Engineer: The starting design is a 67-residue minibinder against an LRAT domain-containing protein from Bacillus.

Target: MWKDILKHVVKTTLDPTNSPIVRTTFPNEPRINDLLSHRPKETLADRIIHKNTEPARGALIYCQLANVEHSGIYLGENRIAHLNGLGKIEIVSPKRFTDHITTIDTDIFIPVNLKTREPLGDILTAINAESQIGYARTYNILFDNCHQFSAGCIIGEFNNPNNFLTWAKGEFEKKINERTDWVRWKWRK

Starting design: SLREAIEELARKMRESVRWVRRKAREDDDGSEETREYYRRKIREALRPPAPVLRELIPLYEEEERAR

Predicted complex (target, then binder):
């Protein structure tokens, strides 16, 4: 049973165009590199307006490293709560949040309402994140990582299975219960 | 254990896809914009992050060779 599940996950990921689920759901599938990236597309409206919207307090936010993402919870006033690589839950600036050797894009991705483009946040998520500042967790990229911490703030339970950015985003979207788009925050300006 | 982690991954993927399909049906207004939004959410639900893949691919290849 679990070996069949492993086989399915690996085959679908390595060759998504041959997966029955992908072929029936996504007949015009993008290239494999696009499938491995969580980089949202910026809409034409976002570009034309030239809007650099600050995230709302209690937003899930993330930055893009070379082959991985790093996430945290925006607290307002350029403060971000996150679990760092040393396993400490801390408040950092956007500069520190994106300060990695492999960073190729220092913009931070933030959630907005799909239609209105207004930033989305959940106050309880911010309160949960603030309650954890100064505590430590074992950092394990597969099992106890920044996404699990971020999702824990959202759902109010830090022992949770949401070790992937996709799942943390899903929990945020469920909590907000609005159709969501993910846009760039150019915090350096 | 690794087996338990893989089974939980599959459960979470199925749960996520089921939830997105339910929301797609509830929110469908016939527009291509709405339908493309939920197609994107399905793709996201089916895609684990690269660090997980780096750990799983060698194990899959080893299992295939052992057969």

How does it sit?

Analyst: Its two helices lie against the target's N-terminal helix and the region from Pro161 to Thr180. Every structure and outcome here is computed, and no binding has been measured.

Engineer: What happens with K41R?

Analyst: It comes out far behind in the prediction. In the binder's second helix, Lys41 forms a salt bridge with target Glu173. Arginine keeps the charge, yet the variant has no reliable placement, so the contacts leave the loss unexplained.

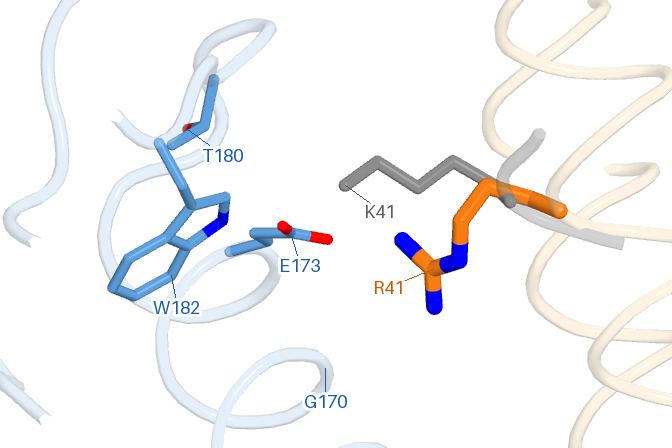
K41R overlaid on the parent pose near target Glu173 and Thr180, with the old side chain gray, the new one orange and target residues blue. Throughout, dashed lines are the polar contacts of just the one model drawn; a bond that most other predictions lack is treated as absent in the text.

Engineer: And A45S, one turn along?

Analyst: Predicted affinity decreases. Binder Ala45 only grazes target Thr166. Serine adds a hydroxyl that may lack a partner in this arrangement, but its position is uncertain.

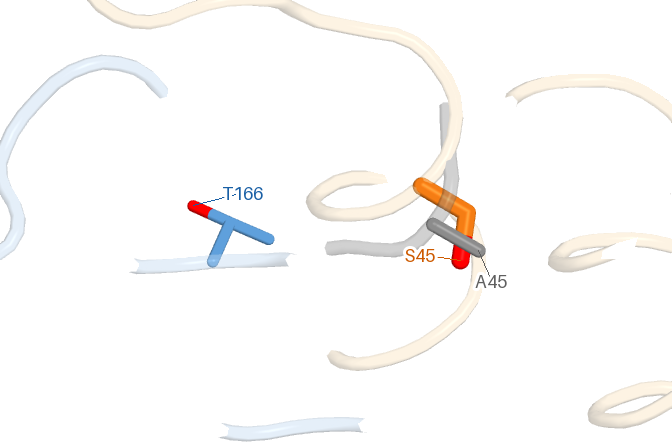
A45S beside target Thr166.

Engineer: How does P49D fare?

Analyst: It is predicted to bind much worse, with no dependable pose. Binder Pro49 rests against target Phe164, and a charged aspartate probably suits that aromatic surface poorly.

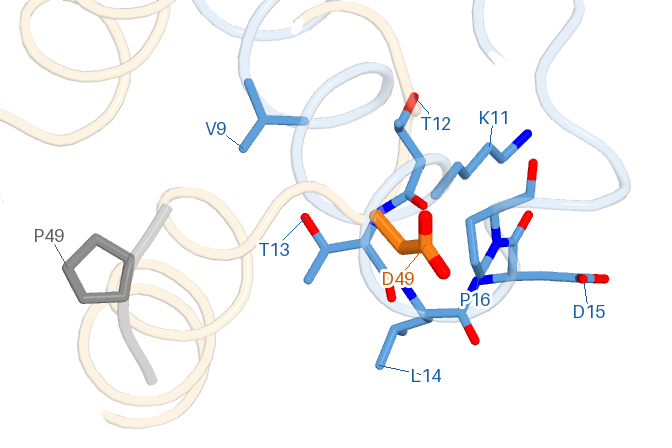
P49D overlaid on the parent pose, with target Val9, Thr13 and Leu14.

Engineer: What about L9I+K41R?

Analyst: Predicted affinity decreases sharply. Leu9, in the binder's first helix, nestles among target Val9, Phe164 and Trp167. Isoleucine branches nearer the backbone and might fit differently, but the pose is unresolved, and K41R alone already brings a large loss.

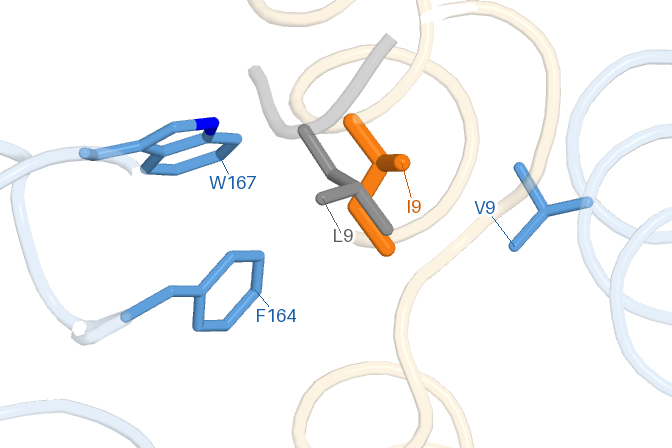
L9I overlaid on the parent pose among target Val9, Phe164 and Trp167.

Engineer: Next is P48T.

Analyst: That falls far behind in the prediction. Binder Pro48 also leans on target Phe164. Threonine may replace that contact poorly, though no trustworthy pose shows how.

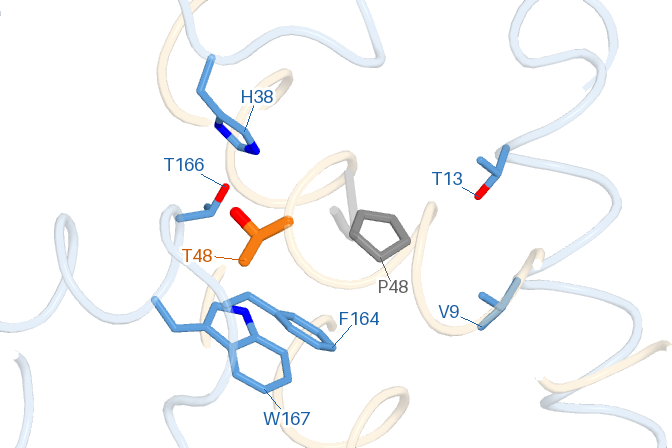
P48T overlaid on the parent pose near target Phe164, Thr166 and Trp167.

Engineer: What does Y37H do?

Analyst: It is predicted to bind far worse. Tyr37, in the binder's second helix, lies against target Leu114 and Arg179 and hydrogen-bonds to the backbone of Thr180. The variant's placement is unclear, but histidine's smaller, more polar ring plausibly covers that patch less well.

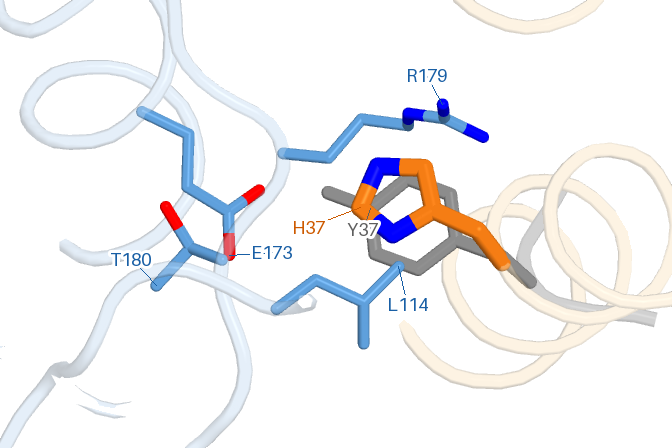
Y37H overlaid on the parent pose by target Leu114, Arg179 and Thr180.

Engineer: And R3A+Y37F?

Analyst: The pair comes out behind in the prediction, without a settled pose. Alanine shortens binder Arg3, which contacts target Trp2, while phenylalanine lacks the hydroxyl for bonding to target Thr180. Either could contribute.

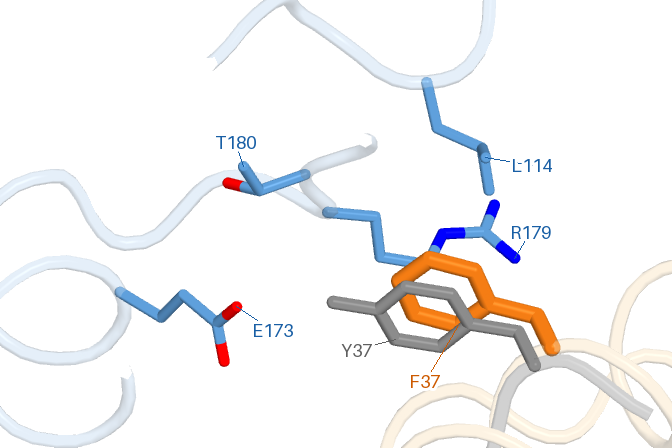
Y37F overlaid on the parent pose by target Leu114, Arg179 and Thr180.

Engineer: How about R47H+E55F?

Analyst: Predicted affinity decreases. Binder Arg47 hydrogen-bonds to the backbone of target Leu35 and Ser37 and touches Leu35 and Leu36, while binder Glu55 meets target Leu142. Histidine has less reach, and phenylalanine adds bulk, but the uncertain pose cannot separate their effects.

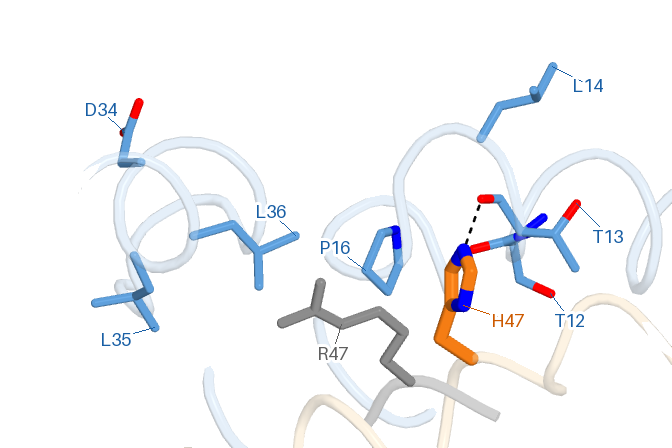
R47H with target Asp34, Leu35 and Leu36.

Engineer: This round combines R3Y+K12S+L53S+E63V.

Analyst: It is predicted to bind worse and cannot be placed reliably. Binder Lys12 hydrogen-bonds to target Asn162, lies along Trp167 and pairs with Glu171, and serine is probably too short for all that. The other changes affect contacts with target Trp2 and Thr13 and a salt bridge to Lys3, so the blame is unassigned.

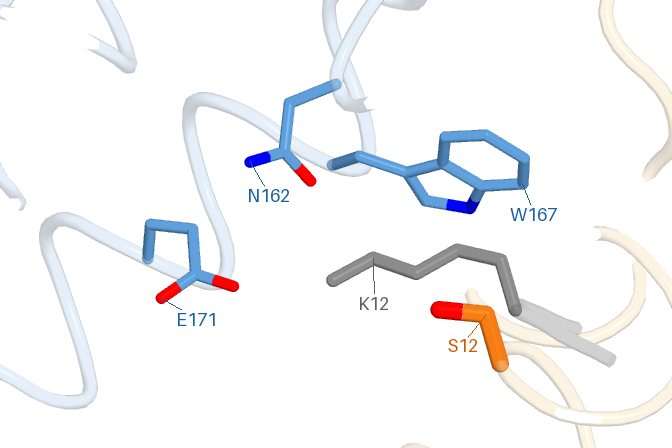
K12S overlaid on the parent pose near target Asn162, Trp167 and Glu171.

Engineer: What follows from K23E?

Analyst: A large decrease in predicted affinity. Lys23, in the binder's first helix, merely brushes target Asn177. Charge reversal could matter, but that faint contact does not explain the drop, and the new pose is doubtful.

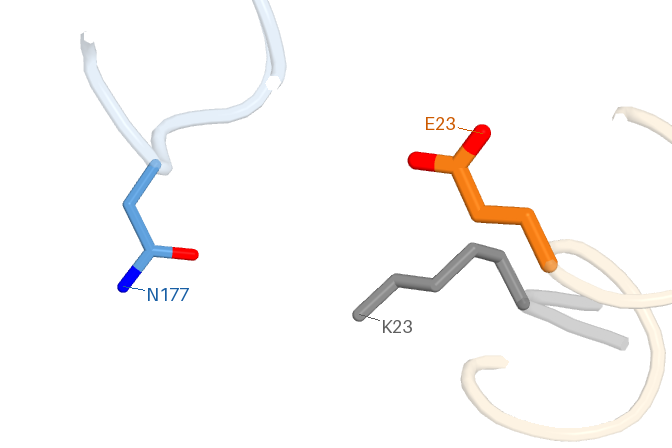
K23E beside target Asn177.

Engineer: And R47H by itself?

Analyst: It comes out behind in the prediction, with no firm placement. So this change incurs a loss without E55F, perhaps because histidine cannot reach the target backbone as arginine does and offers nothing in return.

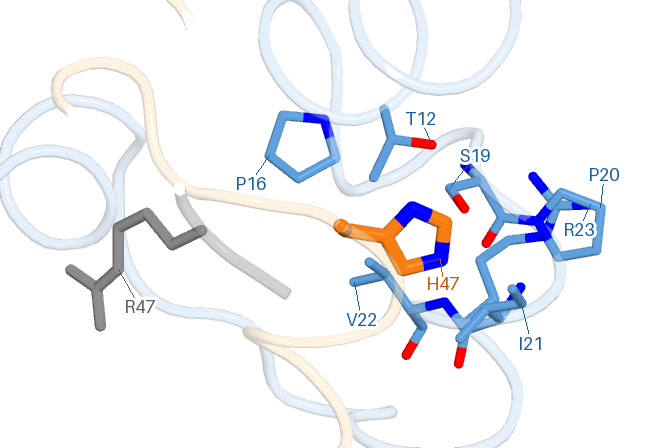
R47H overlaid on the parent pose, with target Pro16, Pro20 and Arg23.

Engineer: What about R47A+P48E?

Analyst: This pair comes out ahead in the prediction and becomes the parent sequence. The binder shifts, and its Ala47 gives up arginine's hydrogen bonds, only skimming target Ile32 and Leu36. Binder Glu48 keeps the contact with target Phe164 and hydrogen-bonds to the backbone of Leu165 and Thr166 and to Thr166's side chain. A carboxylate suits such donors, which may offset the nearby negative charge of target Glu69.

Elsewhere, binder Ala45 and Pro49 engage target Trp167, and binder Lys12 reaches target Pro161, while binder Pro51, Leu53 and Glu55 each lose a contact. Neither change is isolated, so the credit belongs to the pair.

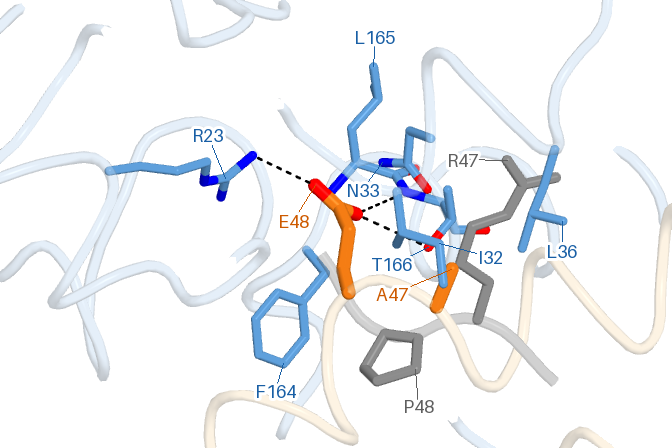
R47A+P48E with target Ile32, Leu36, Phe164, Leu165 and Thr166.

Engineer: How does E8R do on that parent sequence?

Analyst: Predicted affinity increases, and the change is carried forward. Glu8, in the binder's first helix, simply rests on target Pro161. With a shift in pose, arginine keeps that contact and hydrogen-bonds to target Asn159 and the backbone of Asn160. Its long side chain, tipped with donors, seems well matched to this loop.

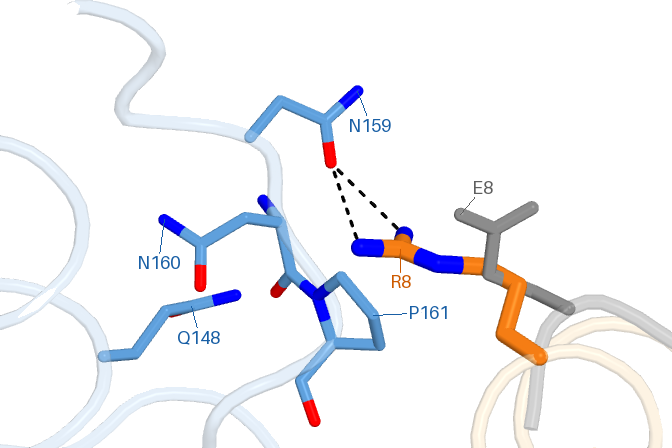
E8R beside target Asn159, Asn160 and Pro161.

Engineer: Then A24G?

Analyst: The prediction is about level, so the parent sequence stays. The pose moves, but neither alanine nor glycine at this first-helix position has a lasting contact with the target, which may explain the indifference.

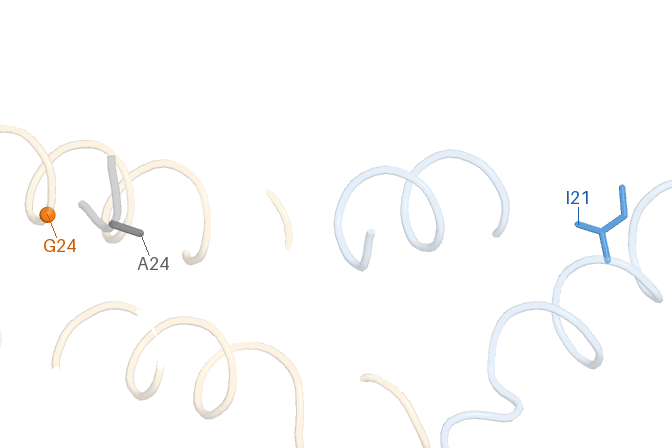
A24G with target Ile21.

Engineer: And A5Q+Y37F+K41R+A45S?

Analyst: The combination is predicted to bind better and becomes the parent sequence. The pose shifts again. Binder Gln5 lies against target Phe143, which alanine hardly reached. Binder Phe37 stays on target Leu114 and Arg179 but loses the hydrogen bond to Thr180's backbone. Binder Arg41 now bonds to that backbone while retaining the salt bridge with target Glu173. Binder Ser45 preserves a backbone hydrogen bond to target Trp167.

Arginine may be taking over the tyrosine hydroxyl's job, though no single change can be credited. K41R and A45S each come out behind in the prediction on the starting design, so their effects appear to depend on the surrounding sequence and pose.

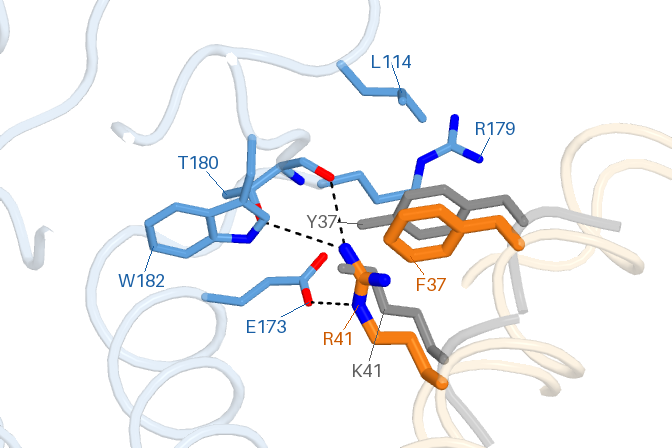
Y37F+K41R with target Leu114, Glu173, Arg179 and Thr180.

Engineer: What happens with M13R+L59A?

Analyst: Predicted affinity decreases steeply, and neither change is kept. Met13, in the binder's first helix, fits against target Val9, Thr13 and Trp167. Arginine keeps only Trp167 and forms a salt bridge with target Glu29. Binder position 59 has no stable target contact before or after.

As the pose shifts, binder Ser45 and Glu48 gain contacts, but those from Ile6, Glu7 and Glu44 to target Leu6, Trp2 and Thr166, respectively, disappear. A charge in a largely nonpolar site is a plausible cause, although L59A could also affect the binder's fold.

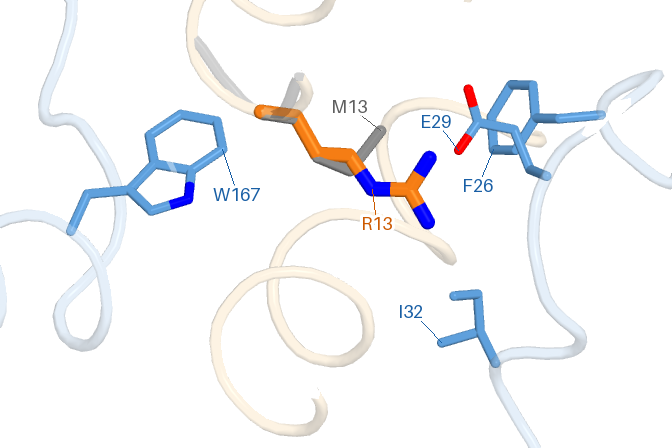
M13R with the old binder overlaid on the new pose, near target Phe26, Glu29 and Trp167.

Engineer: Which design is best overall, and what does this target want?

Analyst: The best carries A5Q+E8R+Y37F+K41R+A45S+R47A+P48E. It is predicted to bind far better than the start, with a confidently modelled interface.

Final design: SLREQIERLARKMRESVRWVRRKAREDDDGSEETREFYRRRIRESLAEPAPVLRELIPLYEEEERAR

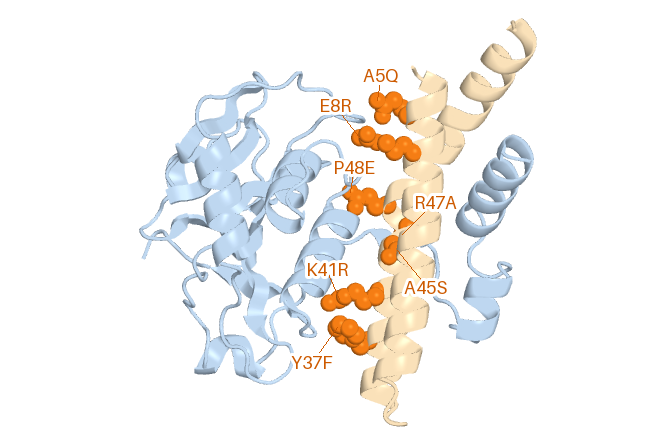
The final complex, with the target pale blue, the binder pale orange and the changed side chains as orange spheres.

Analyst: The predictions favor nonpolar side chains at binder positions 9, 13 and 49 around target Trp167, and a six-membered aromatic ring at 37 against target Leu114 and Arg179. Binder Ile6, Ile57 and Tyr60 cover the target's N-terminal helix.

They also favor long polar side chains with matching partners: binder Arg8 for target Asn159 and Asn160, Lys12 for target Glu171, and Glu48, together with Ala47, for the target backbone at Thr166. Binder Arg41 suits target Glu173 and Thr180 when accompanied by Gln5, Phe37 and Ser45.

On the starting design, they disfavor histidine at binder positions 37 or 47, threonine at 48, aspartate at 49, glutamate at 23, and K41R or A45S alone. Arginine at 13 is also suspect, since its new salt bridge comes with lost packing.